Changing an antibody Fv against a Copia-like retrotransposon protein

Target, a retrotransposon Copia-like N-terminal domain-containing protein from Anthemideae: MTSSMANPPIPPANPSPSVVNTINDPLYIASSDHPGMALTNTQFNGSNFHGWSRNVKMALGAKLKLGFIDGSCAKPNADDVDVQRWIRCDYMVTCWILNSMVNELSDAFLYSQSACELWKEIAERYGQSNGPLINHLERS

Starting antibody Fv: VH: QVQLVQSGAEVKKPGASVKVSCKAFGYTFTSHLMHWVRQAPGQGLEWVGWISPKFGYTKYAQKFQGRVTMTRDTSISTAYMELSRLRSDDTAVYYCARNSKKKILFGLGVWGQGTMVTVSS VL: DIQMTQSPSSVSASVGDRVTIACRASQDVYDLLNWYQQRPGKAPQLLIYAADNLESGVPSRFSGSGSGTDFTLTINSLQPEDFATYYCQQGPFFTATFGGGTKLEIK

Here is the predicted structure of the unmutated complex.
Amino acid sequence: MTSSMANPPIPPANPSPSVVNTINDPLYIASSDHPGMALTNTQFNGSNFHGWSRNVKMALGAKLKLGFIDGSCAKPNADDVDVQRWIRCDYMVTCWILNSMVNELSDAFLYSQSACELWKEIAERYGQSNGPLINHLERS
Amino acid sequence: QVQLVQSGAEVKKPGASVKVSCKAFGYTFTSHLMHWVRQAPGQGLEWVGWISPKFGYTKYAQKFQGRVTMTRDTSISTAYMELSRLRSDDTAVYYCARNSKKKILFGLGVWGQGTMVTVSS
Amino acid sequence: DIQMTQSPSSVSASVGDRVTIACRASQDVYDLLNWYQQRPGKAPQLLIYAADNLESGVPSRFSGSGSGTDFTLTINSLQPEDFATYYCQQGPFFTATFGGGTKLEIK
Repeated sequence: MTSSMANPPIPPANPSPSVVNTINDPLYIASSDHPGMALTNTQFNGSNFHGWSRNVKMALGAKLKLGFIDGSCAKPNADDVDVQRWIRCDYMVTCWILNSMVNELSDAFLYSQSACELWKEIAERYGQSNGPLINHLERS
Repeated sequence: QVQLVQSGAEVKKPGASVKVSCKAFGYTFTSHLMHWVRQAPGQGLEWVGWISPKFGYTKYAQKFQGRVTMTRDTSISTAYMELSRLRSDDTAVYYCARNSKKKILFGLGVWGQGTMVTVSS
Repeated sequence: DIQMTQSPSSVSASVGDRVTIACRASQDVYDLLNWYQQRPGKAPQLLIYAADNLESGVPSRFSGSGSGTDFTLTINSLQPEDFATYYCQQGPFFTATFGGGTKLEIK
């Protein structure tokens, strides 16, 4: 049986409902966070990836969740005490990204198994320099 | 008139496969996910999975992973669910269902009439 | 992962009664909980989505409330056609988990 003292965020650090996250816990979910939220005012529509991507990253950074899309906050081992906290955070970030996209595009990425995988698929498909993918929505 | 019409009842032996169809009417078939939900006699509802008709991507409940395959034919607006290696506890009514709204976080507002699949020796 | 517990498993009530059915999630599901009605021999029908939003065509005697882990479906002034089984369902994590159902019998 594997100990919970592994490399995850500092687990017994007194995680209070603080406005200031002094312990830098990437697995903390604020009381104001909701899976129905969007991270951006303007949704991704297939032609605005560069600006949208930057805004998504800034919003996630402010929430200490950027590591869920760049891979630096990796999923703990299955027997780690933090695995369920991680899964909940990963689902939250996944939902936020999908809600920041127009519905027709977000449906194309529902197969993703993690926020990191989702981000990689979006970036791979749309991440050419400022050359937009025109009219992704034409067949609606 | 948004409507989902399913194939007829099936009787199968253990070890066989069954393929249930669900034809969509009255909306753009590719605009919403298609879910499959089953209900064993006298039991509650159990989610099987979904398919994206536009892209063909699927997600299955872990219980069914490796035994279920969901497909579709967009030219005839029809989704399919195939369940293999049938056993008696797969006896159930199988429903297709579509979300009321395009977002996956909301409920299943359109349901097919159900397809009874009976697995018996 | 998420367990959905409905109570009671069955209830008998008279026409005109006010009936409440409870649903509890094992984790916080915010307001992302749906309610379904299933009449005998019929497919389920969506009644309420996102805790308290009535689906189009659902009578106003149905209402939902709750958030987080505890949710309630209320039927004011029970009608004979409300004899059915009611299911809650959460969906915030790309899967659907249904409650075990509550059978409503009209006395």

The antibody's light chain (LC) meets a target loop at His34 and Pro35 and a helical face from Arg88 to Leu98. Its heavy chain (HC) mainly covers Asn103 to Tyr111. Binder residues are marked HC or LC, and unmarked residues are the target's. Numbering is sequential along each chain, not by an antibody scheme.

Each step alters the incumbent, the best design so far. Every structure, gain, loss and tie is a computational estimate rather than a measurement.

1. Problem: What follows from changing HC lysine 103 to tyrosine and LC aspartate 31 to threonine? Solution: The variant ranks far worse. LC Asp31, in CDR-L1, hydrogen-bonds to His34, while HC Lys103, in CDR-H3, only grazes Asn99 and Asn103. Losing that bond may matter, but the variant has no reliable pose to inspect.

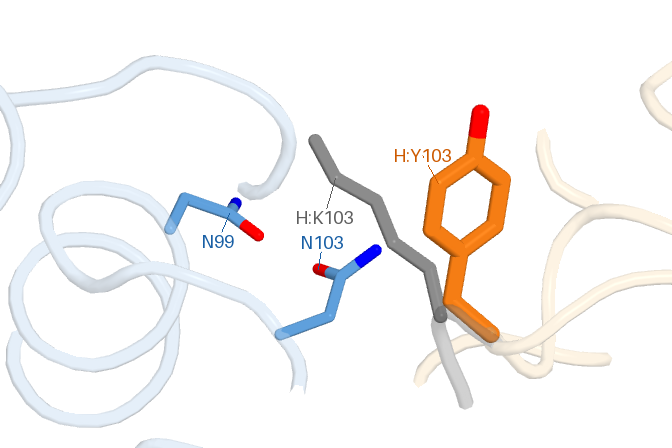
HC lysine 103 to tyrosine, overlaid on the earlier pose, with the old side chain gray, the new one orange, and target Asn99 and Asn103 blue. Throughout, dashed lines are the polar contacts of just the one model drawn; a bond that most other predictions lack is treated as absent in the text.

2. Problem: How do HC tyrosine 57 to valine and LC aspartate 28 to isoleucine fare? Solution: They rank worse. In the incumbent, HC Tyr57 of CDR-H2 rests on Ala108 and Tyr111, and LC Asp28 lies against Arg88. The new pose is uncertain, so shorter reach and lost charge are only possible causes.

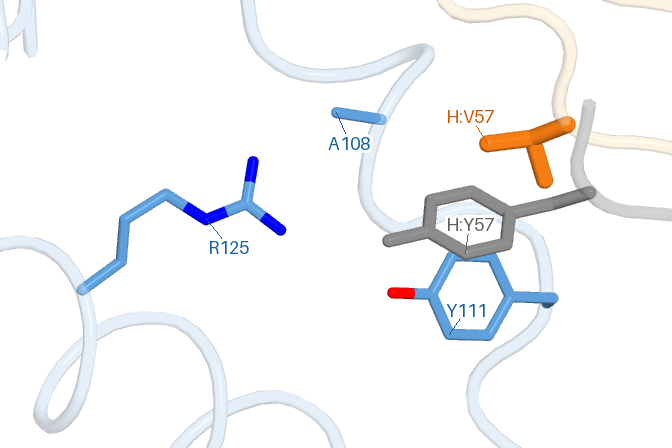
HC tyrosine 57 to valine, with Ala108, Tyr111 and Arg125.

3. Problem: What about LC aspartate 31 to tyrosine with LC phenylalanine 94 to histidine? Solution: This pair ranks far worse and cannot be placed confidently. LC Phe94, in CDR-L3, sits among Tyr91, Thr94, Leu98 and Leu110, a largely hydrophobic patch that probably suits polar histidine poorly. The aspartate bonded to His34 is also gone.

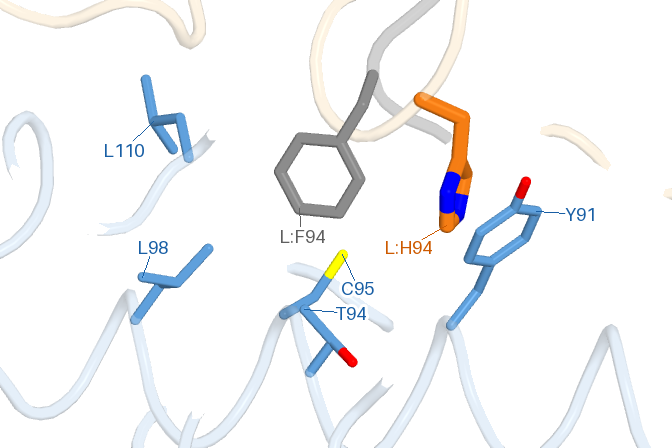
LC phenylalanine 94 to histidine, overlaid on the earlier pose among Tyr91, Leu98 and Leu110.

4. Problem: In CDR-H2, what do HC serine 52 to threonine and HC phenylalanine 55 to tyrosine do? Solution: The design ranks better and becomes the incumbent. HC Tyr55 keeps the packing against Asp107 and Ala108 and adds a hydrogen bond to the Glu104 backbone, presumably through its hydroxyl. HC Thr52 remains peripheral. The pose also shifts: HC Lys103 forms a salt bridge with Asp107, HC Ile104 moves from Leu110 to Pro35, and HC Lys102 leaves Asn103.

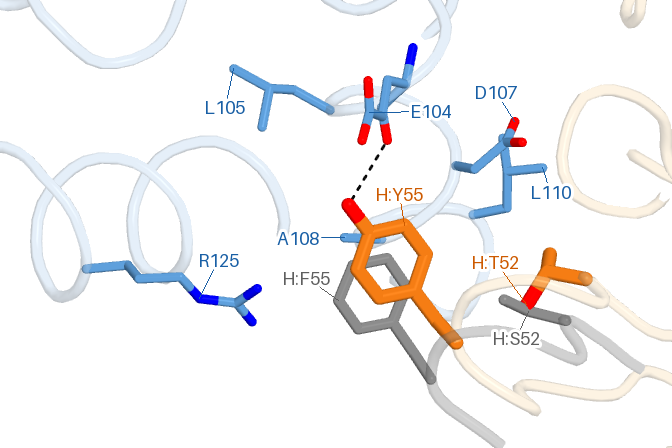
HC phenylalanine 55 to tyrosine and HC serine 52 to threonine, with Glu104, Asp107 and Ala108.

5. Problem: Where do HC isoleucine 104 to leucine and LC leucine 32 to phenylalanine rank? Solution: Far worse, with no dependable pose. Both original residues touch Pro35, and HC Ile104 also meets Cys95. The replacements stay hydrophobic, which suggests a problem of shape or bulk.

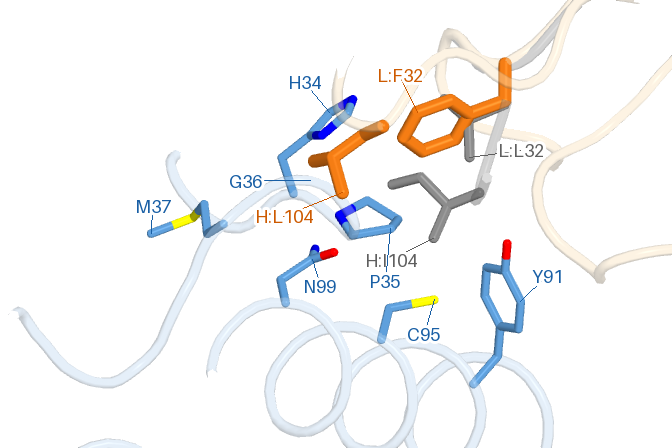
HC isoleucine 104 to leucine and LC leucine 32 to phenylalanine, overlaid on the earlier pose near Pro35 and Cys95.

6. Problem: What comes of HC tyrosine 55 to arginine plus LC phenylalanine 94 to isoleucine? Solution: The result ranks far worse. It removes the ring lying on Asp107 and Ala108 and the ring in the Tyr91 patch. The pose is unreliable, and either loss could be responsible.

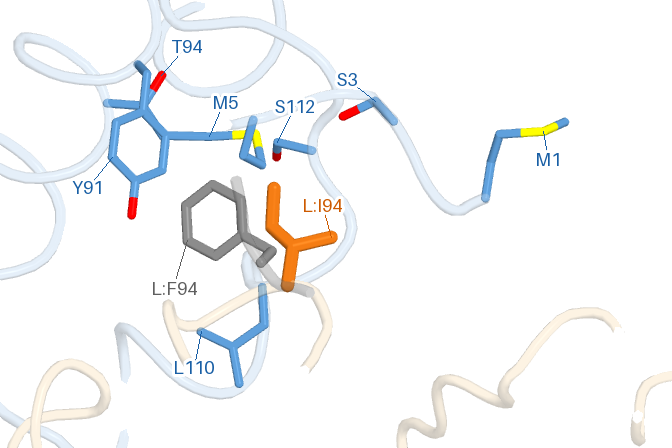
LC phenylalanine 94 to isoleucine, with Tyr91, Thr94 and Leu110.

7. Problem: How does the design respond to LC aspartate 28 to threonine and LC glycine 91 to lysine? Solution: It ranks far worse, without a trustworthy pose. The incumbent's LC Asp28 makes a salt bridge with Arg88, which threonine cannot do. LC Gly91 just brushes target Tyr91, where a long lysine may not fit.

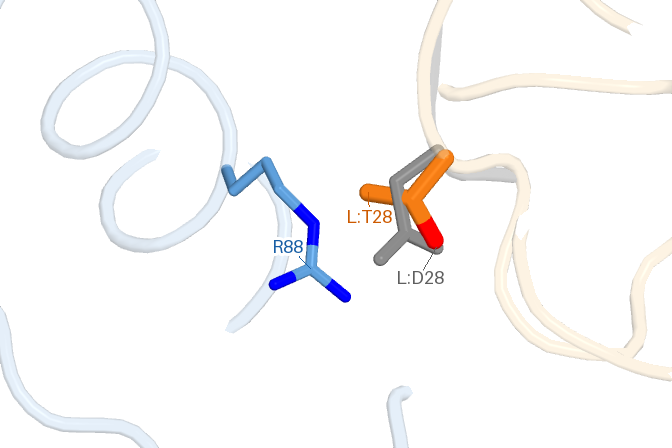
LC aspartate 28 to threonine, overlaid on the earlier pose beside Arg88.

8. Problem: What if HC tyrosine 55 to arginine accompanies HC lysine 101 to glycine? Solution: This ranks far worse, and its placement is uncertain. HC Lys101 hardly reaches Asn103, so suspicion falls on losing the packing and hydrogen bond of HC Tyr55, although glycine could also loosen CDR-H3.

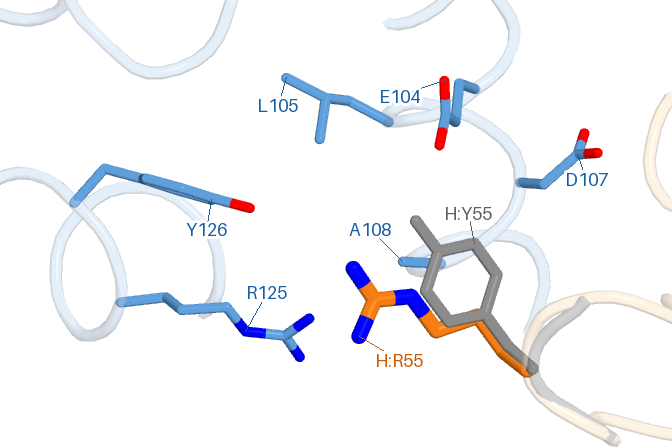
HC tyrosine 55 to arginine, overlaid on the earlier pose by Glu104, Asp107 and Ala108.

9. Problem: How do HC lysine 54 to arginine and LC tyrosine 30 to phenylalanine fare? Solution: They rank better, and both carry forward. HC Arg54 stays against Glu104, but the salt bridge switches from Glu104 to Asp107. LC Phe30 gives up a hydrogen bond to the Arg88 backbone, keeps its packing on Pro35, Arg88, Tyr91 and Met92, and adds Ile29. These mostly nonpolar surroundings may suit a ring without a hydroxyl.

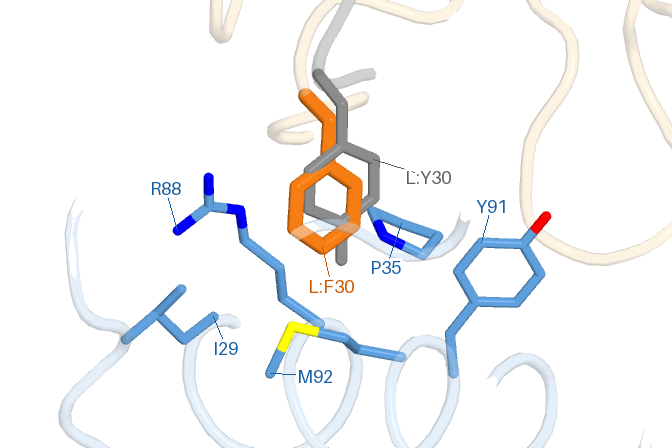
LC tyrosine 30 to phenylalanine, with Ile29, Pro35, Arg88 and Met92.

10. Problem: What follows from HC isoleucine 104 to valine and LC proline 92 to methionine? Solution: Ranking better, this variant takes over as incumbent. The smaller HC Val104 trades Leu110, the isoleucine's latest partner, for Cys95 and Asn99. LC Met92 lies on Tyr91 as proline did. The HC Lys101 backbone now bonds to Asn103, and HC Lys102 bonds to the Gly36 backbone and meets Asn99. This reseating of CDR-H3 may outweigh the loss of the HC Arg54 salt bridge, the LC Asp31 bond to His34 and the LC Phe30 contact with Tyr91.

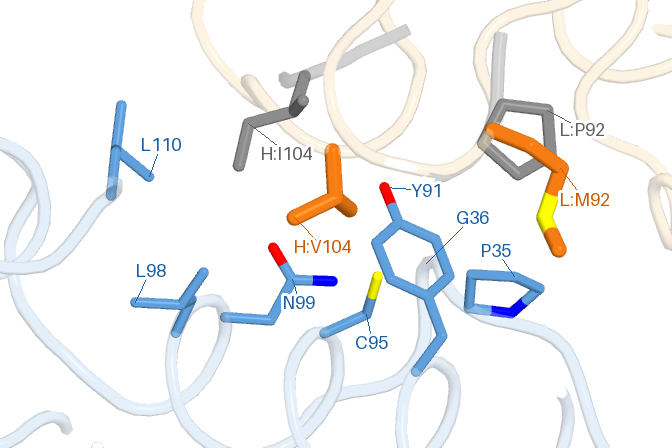
HC isoleucine 104 to valine and LC proline 92 to methionine, with Tyr91, Cys95 and Asn99.

11. Problem: What about LC glutamine 27 to histidine with LC phenylalanine 93 to tryptophan? Solution: The pair ranks far worse. LC His27 draws closer to Gln84. LC Trp93 spreads over Asp90, Tyr91, Thr94, Gln113 and Ser114, but loses Ile87 and the backbone hydrogen bond to Tyr91. Although LC Asp31 regains its bond, HC Lys101 and HC Lys102 lose their step 10 gains, so the larger ring may displace the antibody.

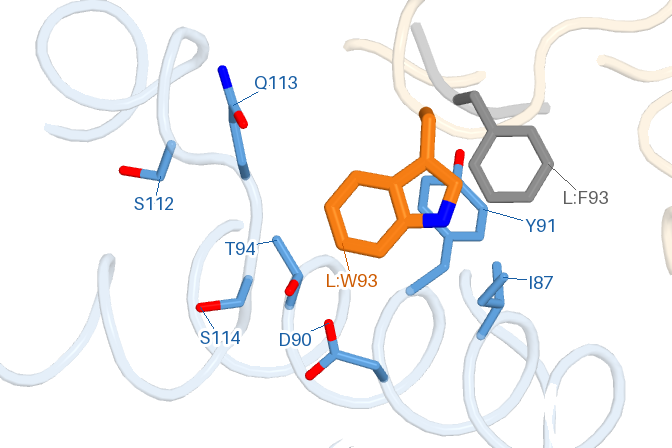
LC phenylalanine 93 to tryptophan, with Ile87, Asp90, Tyr91 and Gln113.

12. Problem: In CDR-H3, what do HC lysine 103 to glutamine and HC leucine 105 to arginine do? Solution: Together they rank far worse. HC Lys103 hydrogen-bonds to Asn103 and Ser106 and pairs with Asp107, whereas neutral glutamine merely skims Asn103. HC Arg105 settles against Gly36, but HC Lys101 and HC Lys102 lose their hydrogen bonds. The weakened polar network is a likely cause.

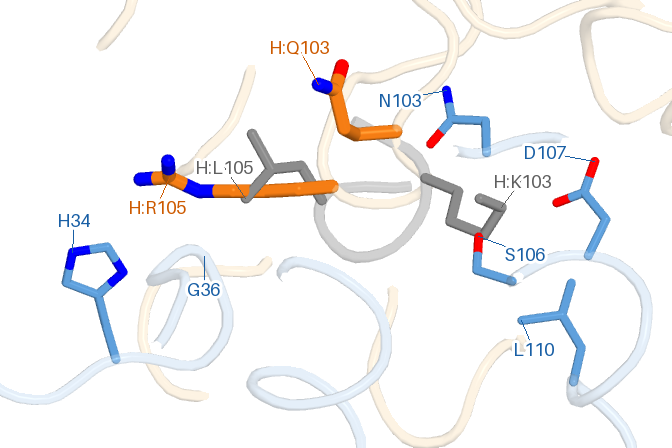
HC lysine 103 to glutamine and HC leucine 105 to arginine, with Gly36, Asn103, Ser106 and Asp107.

13. Problem: Where do HC tyrosine 57 to glutamine and LC aspartate 31 to asparagine rank? Solution: About level with the incumbent, which stays. HC Gln57 loses Tyr111 but keeps Ala108 and hydrogen-bonds to its backbone, perhaps an even trade. LC Asn31 rests on His34, which the aspartate now scarcely reaches.

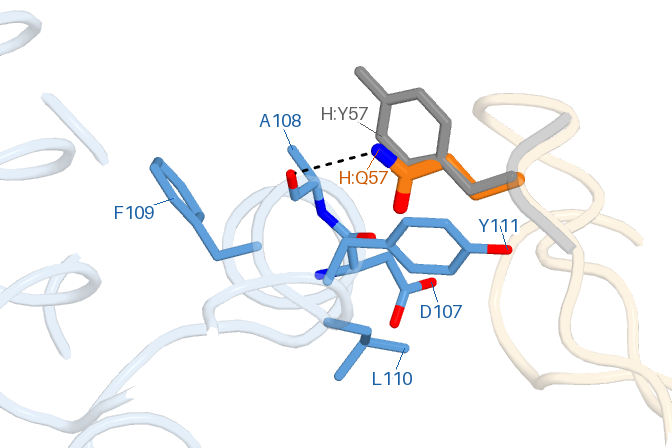
HC tyrosine 57 to glutamine, with Ala108 and Tyr111.

14. Problem: What comes of HC leucine 33 to isoleucine, in CDR-H1, and LC leucine 32 to histidine? Solution: The variant ranks worse. HC Ile33 retains Leu110, and LC His32 keeps Pro35 while adding a hydrogen bond to Tyr91. The cost may lie elsewhere, as HC Lys102 loses its Gly36 bond and Asn99 contact, and HC Lys103 its packing against Asp107.

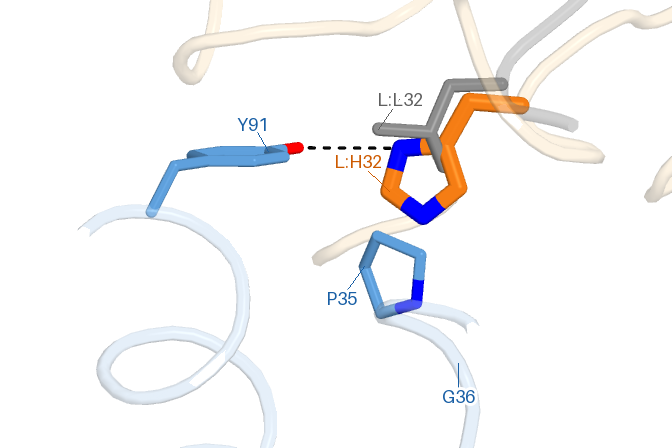
LC leucine 32 to histidine, with Pro35, Gly36 and Tyr91.

15. Problem: How do HC threonine 52 to asparagine and HC lysine 102 to asparagine fare? Solution: They rank worse. HC Asn52 gains a hydrogen bond to Asp107, and HC Arg54 recovers its salt bridge. The shorter HC Asn102 keeps the Gly36 bond but no longer packs against Gly36 or Asn99, and HC Lys101 loses its bond to Asn103. Those losses may count for more.

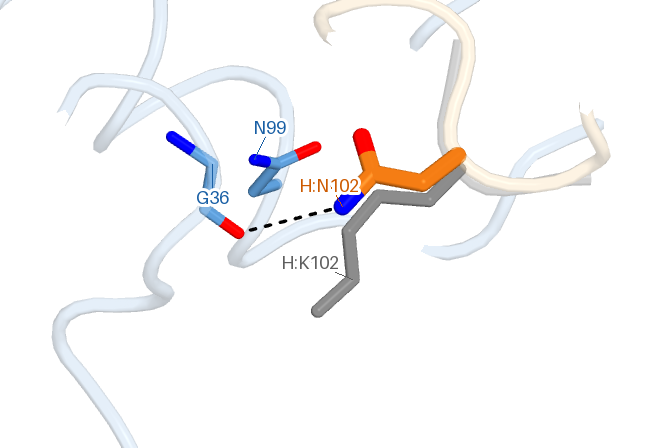
HC lysine 102 to asparagine, with Gly36 and Asn99.

16. Problem: In CDR-L3, what about LC methionine 92 to tyrosine and LC phenylalanine 94 to tyrosine? Solution: This design ranks worse. Both positions keep Tyr91, but LC Tyr94 loses Leu98, possibly because a hydroxyl is unwelcome there. LC Phe93 also leaves Ile87, and HC Lys102 leaves Asn99.

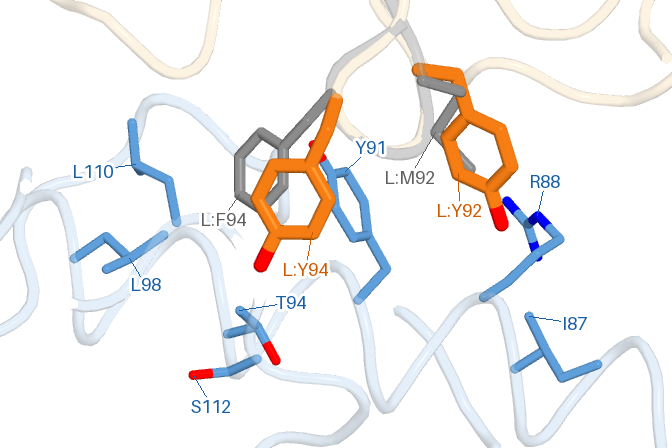
LC phenylalanine 94 to tyrosine and LC methionine 92 to tyrosine, with Tyr91, Leu98 and Leu110.

17. Problem: What follows from LC phenylalanine 30 to tyrosine and LC methionine 92 to proline? Solution: The double reversion ranks far worse and has no reliable pose. It alters the ring beside Ile29 and Pro35 and a side chain on Tyr91. Earlier incumbents accommodate both restored residues, so the contacts do not explain so large a drop.

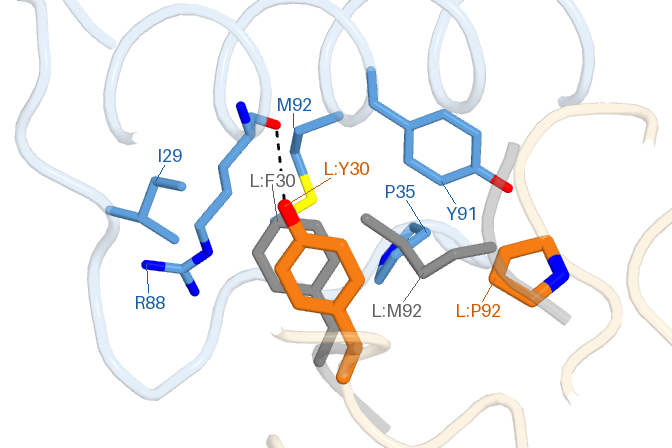
LC phenylalanine 30 to tyrosine and LC methionine 92 to proline, with Ile29, Pro35 and Tyr91.

The best design comes from step 10 and ranks far better than the start, with a confidently predicted interface. It carries HC Thr52, HC Arg54, HC Tyr55, HC Val104, LC Phe30 and LC Met92.

Final design: VH: QVQLVQSGAEVKKPGASVKVSCKAFGYTFTSHLMHWVRQAPGQGLEWVGWITPRYGYTKYAQKFQGRVTMTRDTSISTAYMELSRLRSDDTAVYYCARNSKKKVLFGLGVWGQGTMVTVSS VL: DIQMTQSPSSVSASVGDRVTIACRASQDVFDLLNWYQQRPGKAPQLLIYAADNLESGVPSRFSGSGSGTDFTLTINSLQPEDFATYYCQQGMFFTATFGGGTKLEIK

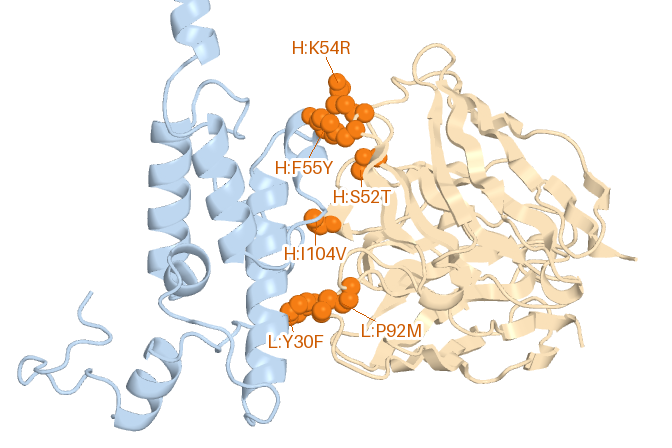
The whole final complex, with the target pale blue, the binder pale orange and side chains that differ from the start as orange spheres.

What does this target want? Because changes come in pairs, preferences at single positions are inferences. On the light chain, the predictions favor nonpolar packing: LC Phe30 and LC Leu32 on Pro35, and LC Met92, LC Phe93 and LC Phe94 around Tyr91, with acidic LC Asp28 facing Arg88.

On the heavy chain, they favor HC Tyr55 bonded to the Glu104 backbone, positive HC Lys103 paired with Asp107, and compact HC Val104 on Cys95 and Asn99, alongside the hydrogen bonds of HC Lys101 and HC Lys102. HC Leu33 and HC Trp50 cover Leu110, while HC position 57 and LC position 31 appear to tolerate amides.

The predictions disfavor larger rings at LC positions 32 and 93, polar or nonaromatic replacements for LC Phe94, arginine at HC position 55, and new contacts gained at the expense of CDR-H3's hold on Gly36, Asn99 and Asn103.